Fitting a minibinder to a Ligilactobacillus phage protein

How does a small protein grip a surface that is partly oily and partly polar? On this phage protein from Ligilactobacillus, helices display tyrosines, isoleucines and glutamines beside loops bearing charged side chains. A binder has to cover the nonpolar parts without stranding polar groups that would otherwise bond to water.

The target sequence is: MAYEIKLLIDGEKKTYVRNEPPMLIDMTNAMKYQAHQIKMYNKKDGLTDKDLDQQQKDFAMIASSFWHKQFSEKAFIAGADQESMDVLYKVIGDSLGTSDDEEQSADKSDDGKADRESARTN

The starting binder, a 93-residue minibinder, is: EDRLIRELEKVIEKVRKGKGNKSYLRLEIAWILIGIFVNYSDEEVKRVLNIIVRKLGEDFARKLLRFLKNQELSEESKKYVKIFEEKIDEFFN

Computed backbone of the complex, before any changes:
């Protein structure tokens, strides 16, 4: 259960690896983010700059902590692109215990396709 | 105008297109729904719940329901969670 994230640092994409599943601290960090998000959505009128700043801070805190501070929060904010965020979204989902999703159990029904592939490759 | 409903529709569309992480999108939908339960009329909440049931698959909707059941919600919001369960059962029955 490895998580890889890429950040643009000094003009190059650097890869960082986390091999452990979410631990208690990761779950707690994700729950704090959830609390902020729920409070934010209770505002019918819209997001403020402070709400967006809080969201960015939460993302950076979660990411830096999850990858064992292999990069700083500032480095995450500066170097994360959409691919990086997609990985972080998976981390948050896993940390909140909401994912036994098809992507992880995505043995992807290659079992069914593997049956066909076995017949074909003979 | 209906900012929360617009945000919800954006996330629903991401789910339908297979974009992003389903688990996180389900969380995001849950958070928006909680806001809708608090801020919108009974009629609009029920309409939103119908949209969710119609546009999202059974597995997704039941996982969303399970998450909502585990949250500390007001009695009024718990009423809507029960209505959501009934709509899921009726639609996918």
């Amino acid at each position: 259960m490895a998580y890889e994230i890429k950040l643009l640092i000094d003009g190059e994409k650097k890869t960082y690896v986390r091999n452990e599943p979410p631990m208690l601290i990761d779950m707690t960090n994700a729950m704090k983010y959830q609390a902020h998000q729920i409070k934010m959505y209770n505002k019918k009128d819209g997001l403020t700059d402070k709400d967006l700043d809080q969201q960015q801070k939460d993302f950076a805190m979660i990411a830096s902590s999850f990858w064992h501070k292999q990069f700083s929060e500032k480095a995450f904010i500066a170097g994360a692109d959409q691919e990086s965020m997609d990985v972080l979204y998976k981390v948050i989902g896993d940390s909140l215990g909401t994912s036994d999703d098809e992507e992880q159990s995505a043995d992807k029904s290659d079992d069914g396709k593997a049956d066909r592939e076995s017949a074909r490759t003979n | 105008e209906d900012r929360l409903i617009r945000e919800l529709e954006k996330v629903i569309e991401k789910v339908r297109k297979g974009k992003g992480n389903k688990s996180y999108l389900r969380l995001e939908i849950a958070w928006i729904l909680i806001g809708i339960f608090v801020n919108y009329s009974d009629e609009e909440v029920k309409r939103v719940l119908n949209i969710i049931v119609r546009k999202l698959g059974e597995d997704f909707a039941r996982k969303l329901l399970r998450f909502l059941k585990n949250q500390e919600l007001s009695e009024e919001s718990k009423k809507y969670v029960k209505i959501f369960e009934e709509k899921i059962d009726e639609f996918f029955n």

All structures and binding effects here are computed, so however plausible, they remain unmeasured predictions.

At the start, the binder's second helix supplies most of the contact, notably through Tyr24, Leu27 and Trp31. Each candidate applies one or more swaps to the running best, initially this starting binder, and is compared with it.

Binder Lys55, in the third helix, has no lasting contact with the target. Is binding preserved in the Lys55 to Leu variant?

Prediction: Yes, essentially preserved. The leucine also stays off the target. Binder Gln71 gains a hydrogen bond to target Gln34, with no evident benefit, and the starting binder remains the running best.

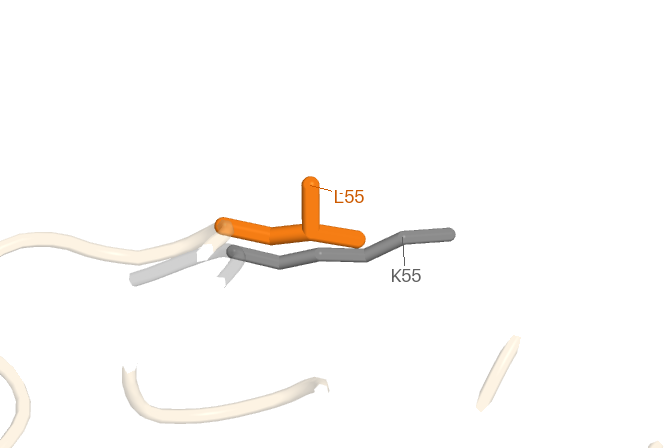
Lys55 to Leu, with no target residue near enough to draw; close-ups show the old side chain in gray, the new in orange and target residues in blue. Each close-up shows one of several predicted models, with close polar atoms joined by dashes; the text goes by what most predictions agree on, which may be fewer bonds.

In the binder's second helix, Glu28 grazes target Tyr41, Ile34 rests on target Ile38, and Asn39 lies against target Lys44. Does combining Glu28 to Asp, Ile34 to Leu and Asn39 to Leu hurt binding?

Prediction: Yes, it hurts badly, and the candidate is dropped. No reliable bound arrangement emerges. Changing reach, branching and polarity together may spoil this helix's fit, but no single swap can be blamed.

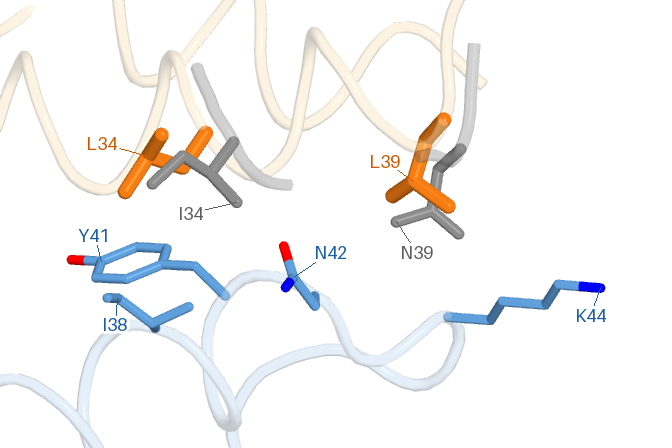
Asn39 to Leu and Ile34 to Leu, with target Ile38, Tyr41, Asn42 and Lys44.

Binder Asp59, in the fourth helix, makes no sustained target contact. Assume Asp59 to Arg is introduced. Is binding predicted to drop?

Prediction: No, it rises, and this becomes the running best. The arginine hydrogen-bonds to the backbone of target Glu102 and lies against that residue and Ala106. The binder also repositions, bringing its Ile34 and Val38 against target Asn42. Either the longer reach or the new placement could contribute.

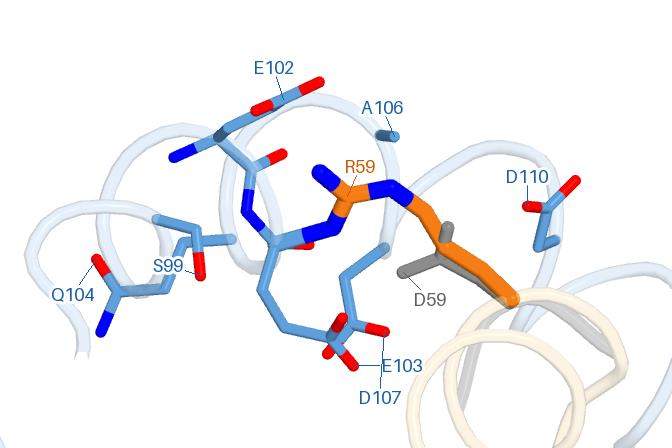
Asp59 to Arg, with target residues including Glu102, Glu103, Ala106 and Asp107.

Binder Lys55 and the loop residue Leu56 sit clear of the target, while Lys63, in the fourth helix, brushes target Glu102 and Glu103. Do Lys55 to Met, Leu56 to Glu and Lys63 to Arg together leave affinity intact?

Prediction: No, affinity drops, so the swaps are discarded. Arg63 forms a salt bridge with target Asp100, Glu56 skims target Gly112, and Met55 touches nothing on the target. The binder moves and gives up its contacts with target Asn42. A new salt bridge does not guarantee a net gain.

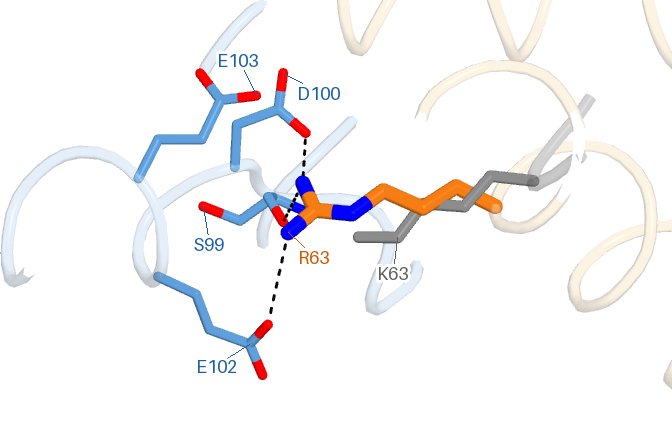
Lys63 to Arg, with target Ser99, Asp100, Glu102 and Glu103.

Binder Tyr24 hydrogen-bonds to target Tyr33 and nestles against target Tyr89 and Ile92. Is binding preserved in the Tyr24 to Lys variant?

Prediction: No, it is greatly reduced, and the tyrosine stays. The model finds no convincing way to seat this binder. A flexible, charged chain is probably a poor substitute for a broad ring that covers nonpolar surface and offers a hydroxyl.

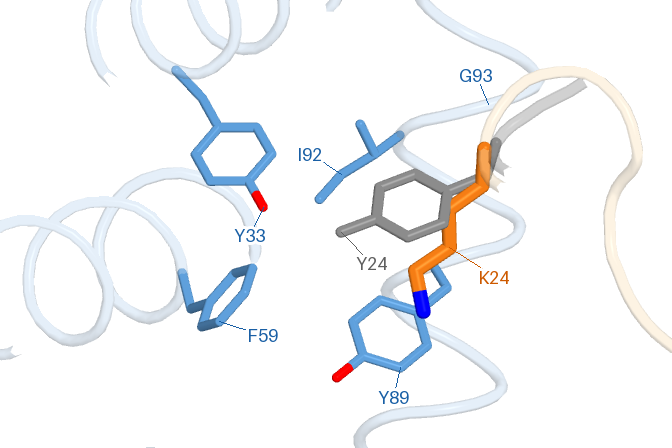
Tyr24 to Lys, with target Tyr33, Phe59, Tyr89, Ile92 and Gly93.

Binder Lys55 is still away from the target in the running best, which carries Arg59. Does Lys55 to Leu hurt binding in this setting?

Prediction: Yes, it hurts, and the swap is left behind. Leu55 makes no contact, yet the binder resettles and its Val38 leaves target Asn42 and Lys43. The same swap was neutral earlier, so the effect seems indirect and dependent on context.

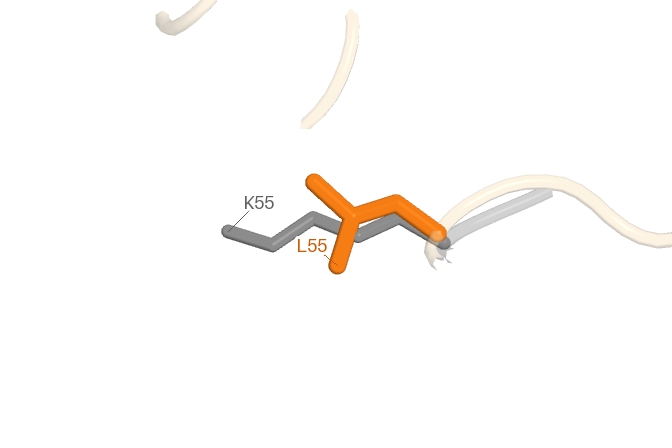
Lys55 to Leu, with no target residue within drawing range.

Binder Arg3, in the first helix, originally touched target Gly46 and Leu47 but has no steady partner in the running best. Assume Arg3 to Trp is introduced. Is binding predicted to drop?

Prediction: No, it rises, and Trp3 joins Arg59 in the running best. The tryptophan lies against target Tyr41, Lys44, Gly46 and Leu47 and hydrogen-bonds to the backbone of Lys43 and Lys44. Its large ring, with an NH donor, plausibly suits a loop offering both nonpolar surface and exposed backbone. As the binder adjusts, its Trp31 regains a hydrogen bond to target Gln34.

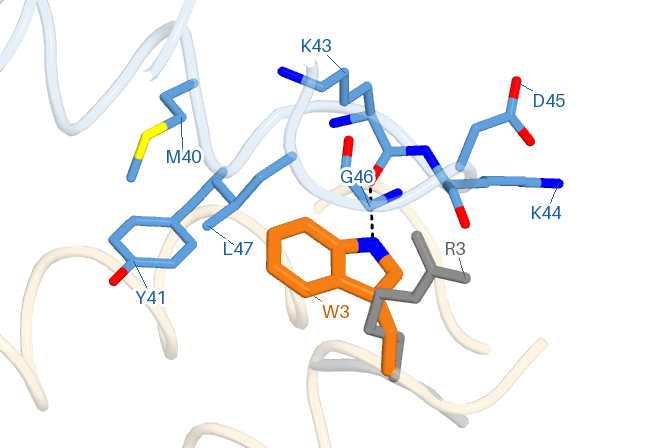
Arg3 to Trp, with target Met40, Tyr41 and the loop from Lys43 to Leu47.

Binder Glu28 only skims target Tyr41. Does Glu28 to Gln leave affinity intact?

Prediction: Yes, affinity is intact, and the running best is unchanged. Glutamine touches Tyr41 just as lightly, suggesting that the negative charge matters little here.

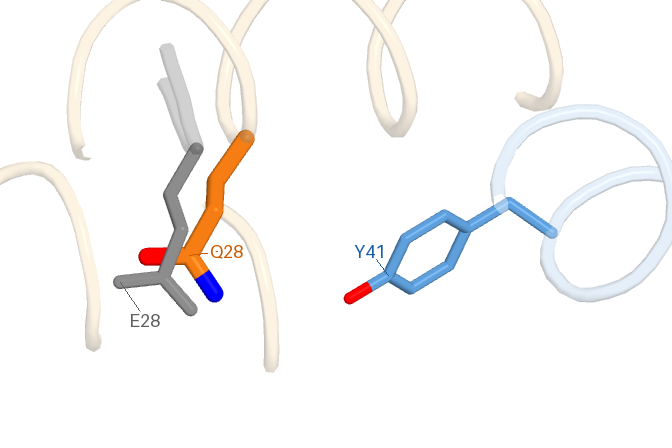
Glu28 to Gln, beside target Tyr41.

Binder Glu1, at the chain's tip, brushes target Lys44, Trp3 covers the loop around that lysine, and Tyr24 meets target Tyr33, Tyr89 and Ile92. Is binding preserved with Glu1 to Asp, Trp3 to His and Tyr24 to Ile?

Prediction: No, it is sharply reduced, and none of the swaps is kept. Asp1 and His3 lose hold of the target, while Ile24 retains only Ile92, with no hydrogen bond. Shrinking both large aromatic residues probably loosens separate parts of the interface, though their shares cannot be told apart.

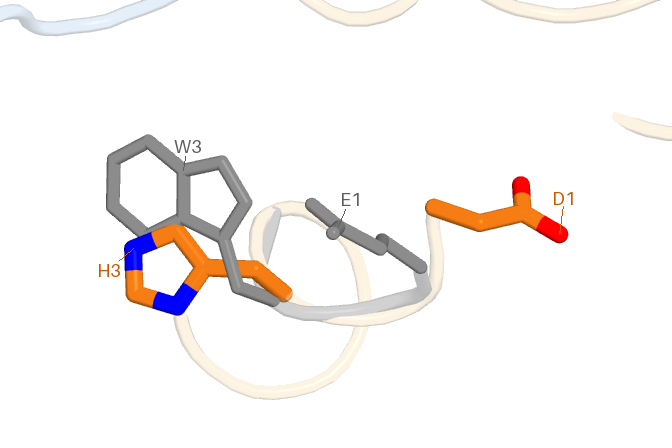
Trp3 to His and Glu1 to Asp, with no target residue near enough to draw.

Binder Trp31 lies across target Tyr33, Gln34, Gln37, Ile38 and Tyr41, and hydrogen-bonds to Gln34. Does Trp31 to Phe hurt binding?

Prediction: No, binding is essentially unchanged, and the running best keeps Trp31. Phenylalanine covers the same residues without the hydrogen bond, so aromatic coverage may matter more than that bond. The binder also shifts, losing Trp3 contacts while its Ile34 gains others, which could mask offsetting effects.

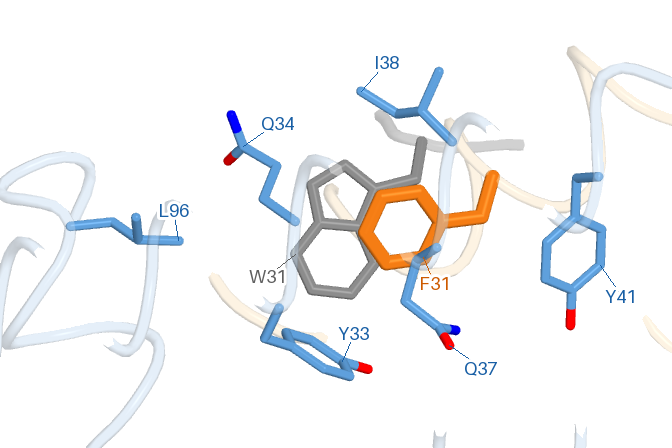
Trp31 to Phe, with target Tyr33, Gln34, Gln37, Ile38, Tyr41 and Leu96.

Near opposite ends of the binder's second helix, Ser23 grazes target Thr98 and Val38 grazes target Asn42. Binder Gln71, in a loop, hydrogen-bonds to target Gln34. Assume Ser23 to Gly, Val38 to Glu and Gln71 to Leu are introduced. Is binding predicted to drop?

Prediction: No, it rises, and all three swaps enter the running best. The Gly23 backbone hydrogen-bonds to Thr98, Glu38 settles against Asn42, and Leu71 only brushes Gln34. Glycine may allow a closer approach, and glutamate may suit the polar loop, but the credit belongs to the set.

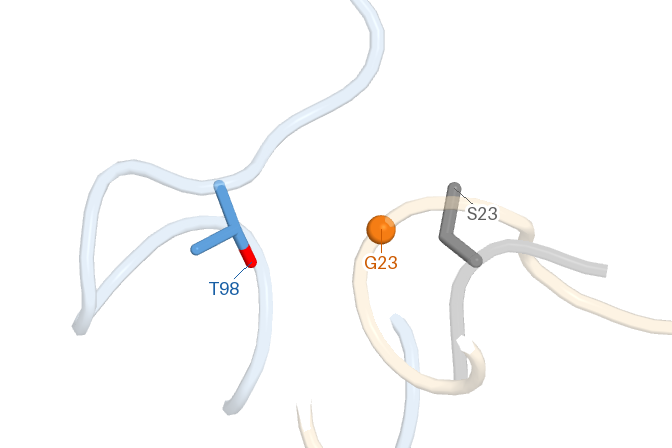
Ser23 to Gly, beside target Thr98.

Binder Leu71 now has just that light touch on target Gln34. Does Leu71 to Phe leave affinity intact?

Prediction: Yes, affinity is intact, and Leu71 stays. The ring rests on target Gln34 and Ile38, and the binder moves so that its Glu28 hydrogen-bonds to target Tyr41. Why these additions bring no gain is unclear.

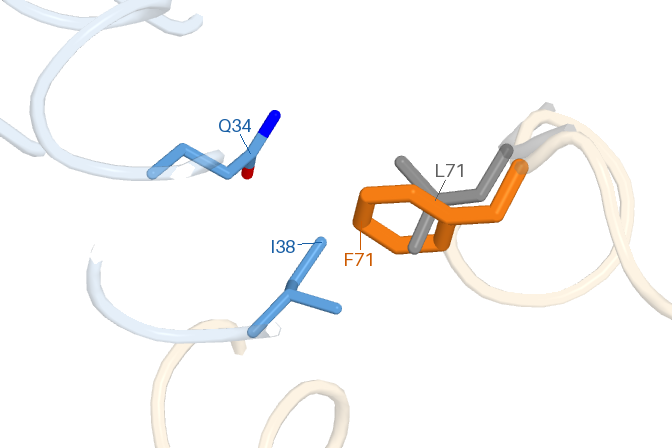
Leu71 to Phe, with target Gln34 and Ile38.

Binder Lys55 continues to lack a target partner. Is binding preserved in the Lys55 to Tyr variant?

Prediction: Yes, essentially preserved, leaving the running best as it is. Tyrosine finds no partner either, although binder Trp3 rearranges its hold on the target loop. A ring seems to add little where it has nothing to cover.

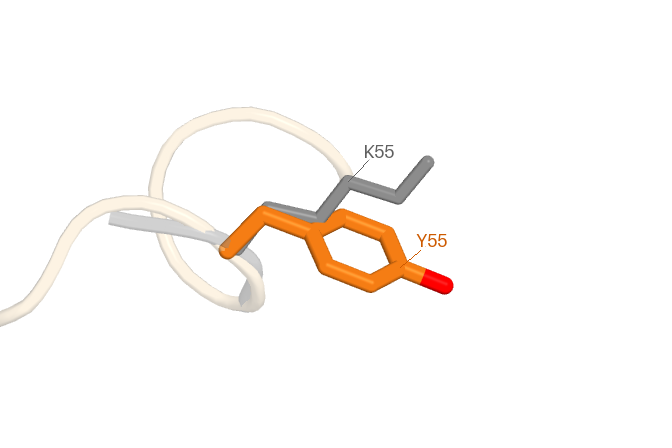
Lys55 to Tyr, with no target residue close enough to show.

Binder Arg59 by now makes only glancing contact with target Asp107. Does Arg59 to Glu hurt binding?

Prediction: No, binding is essentially unchanged, and Arg59 is retained. The binder repositions, and glutamate has no lasting contact. Since reversing the charge is tolerated, the earlier gain from arginine probably does not reflect an enduring need for positive charge here.

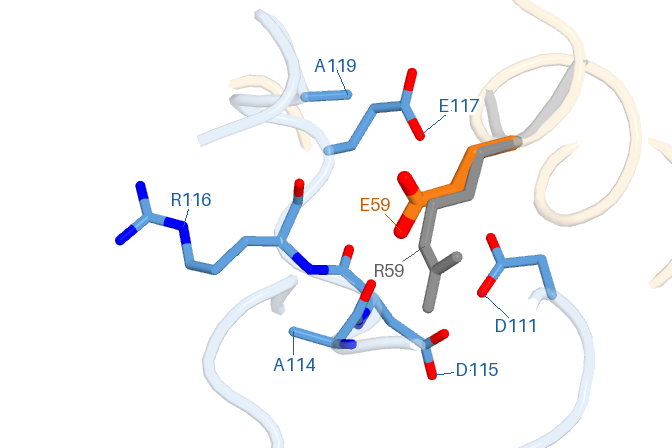
Arg59 to Glu, with target residues including Asp111, Asp115, Arg116 and Glu117.

Binder Glu28 still sits at the edge of target Tyr41. Assume Glu28 to Arg is introduced. Is binding predicted to drop?

Prediction: No, it stays level, and the swap is not adopted. Arginine also just skims Tyr41, while binder Tyr24 loses some packing against target Tyr33. Long polar side chains seem interchangeable at position 28, whatever their charge.

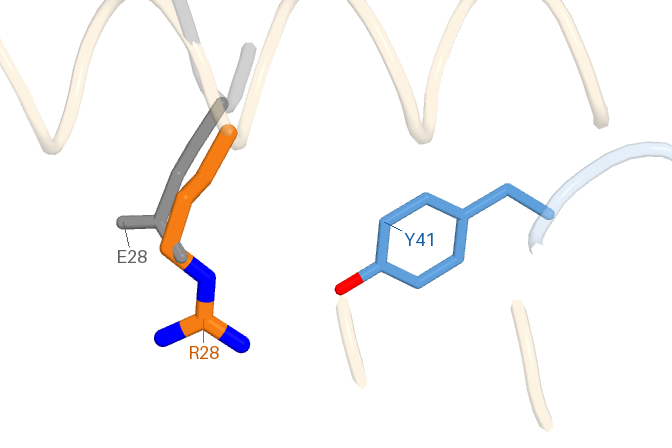
Glu28 to Arg, beside target Tyr41.

Binder Ile34 leans on target Ile38. Does Ile34 to Ala leave affinity intact?

Prediction: Yes, affinity is intact, and the running best keeps Ile34. Alanine no longer reaches the target, while binder Glu28 gains a hydrogen bond to target Tyr41. The isoleucine contact is either minor or compensated.

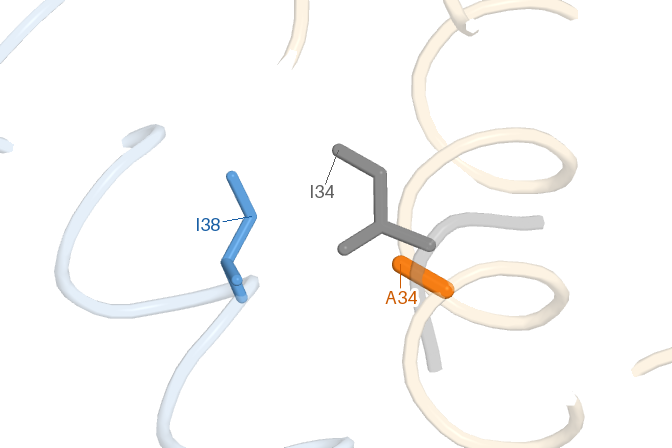
Ile34 to Ala, beside target Ile38.

Binder Gly23 bonds through its backbone to target Thr98, Tyr24 engages target Tyr33, Tyr89 and Ile92, and Glu38 lies against target Asn42. Is binding preserved with Gly23 to Pro, Tyr24 to His and Glu38 to Thr?

Prediction: No, it is greatly reduced, and the candidate is set aside. Pro23 touches target Ser99 and loses the Thr98 bond, perhaps because proline has no backbone NH. His24 keeps the hydrogen bond to Tyr33 and contact with Tyr89 and Ile92, but no longer stacks up against Tyr33. Thr38 still meets Asn42. The loss could come from any of the swaps.

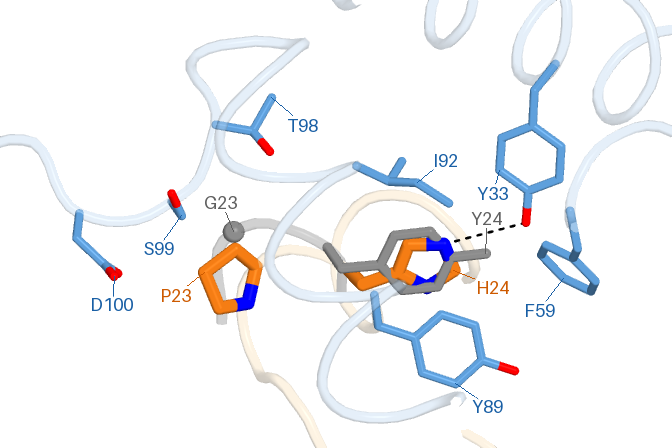
Tyr24 to His and Gly23 to Pro, with target residues including Tyr33, Tyr89, Ile92, Thr98 and Ser99.

Binder Lys55 has no persistent contact with the target. Does Lys55 to Arg hurt binding?

Prediction: No, binding is essentially unchanged, and the lysine stays. Arginine keeps the charge and, like every residue tried here, fails to engage the target.

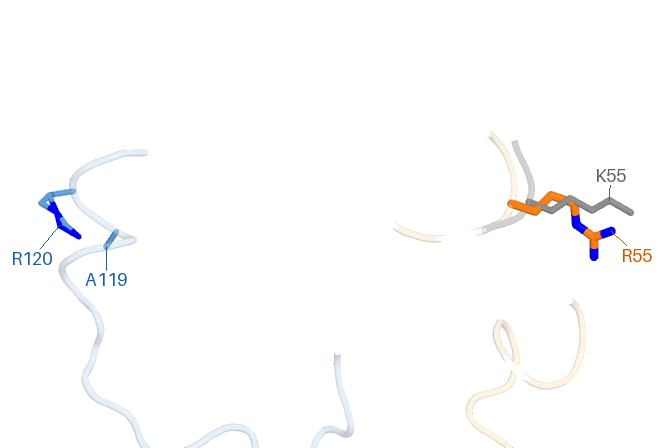
Lys55 to Arg, with target Ala119 and Arg120.

The best design overall carries Arg3 to Trp, Ser23 to Gly, Val38 to Glu, Asp59 to Arg and Gln71 to Leu. It is predicted to bind far better than the starting binder, with a confidently modelled interface.

Its sequence is: EDWLIRELEKVIEKVRKGKGNKGYLRLEIAWILIGIFENYSDEEVKRVLNIIVRKLGERFARKLLRFLKNLELSEESKKYVKIFEEKIDEFFN

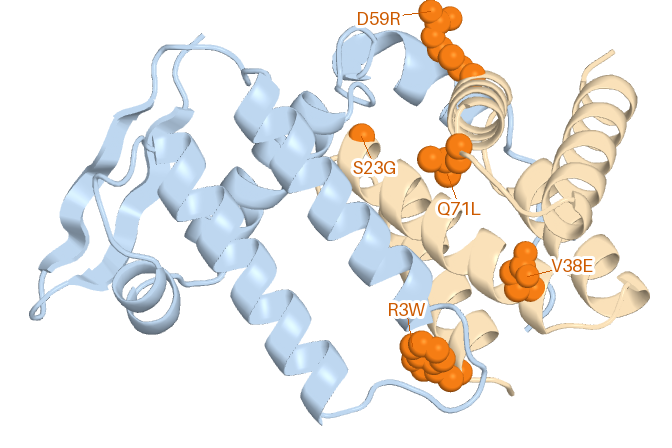
The final complex, with the target in pale blue, the binder in pale orange and side chains that differ from the start as orange spheres.

What, then, does this target want? The predictions favor aromatic side chains on its main patches. Binder Tyr24 suits target Tyr33, Tyr89 and Ile92, and every candidate replacing it fares far worse, although only lysine is tested alone. Tryptophan at binder position 3 suits target Tyr41 and the loop from Lys43 to Leu47. At binder position 31, either tryptophan or phenylalanine covers the target helix from Tyr33 to Tyr41. Binder Leu27 and Ile32 add nonpolar contact with target Leu96 and Tyr41 respectively, but go untested.

At the edges, the predictions favor binder Gly23 beside target Thr98 and Glu38 beside target Asn42, as a set with Leu71. Binder positions 28, 34, 59 and 71 tolerate some variety, and no swap at 55 helps. The predictions argue against lysine at 24, against shrinking the rings at 3 and 24 together, and against the combinations that include Pro23 or Leu39. They also caution against judging a swap by a new contact alone, since the rest of the binder can move in response.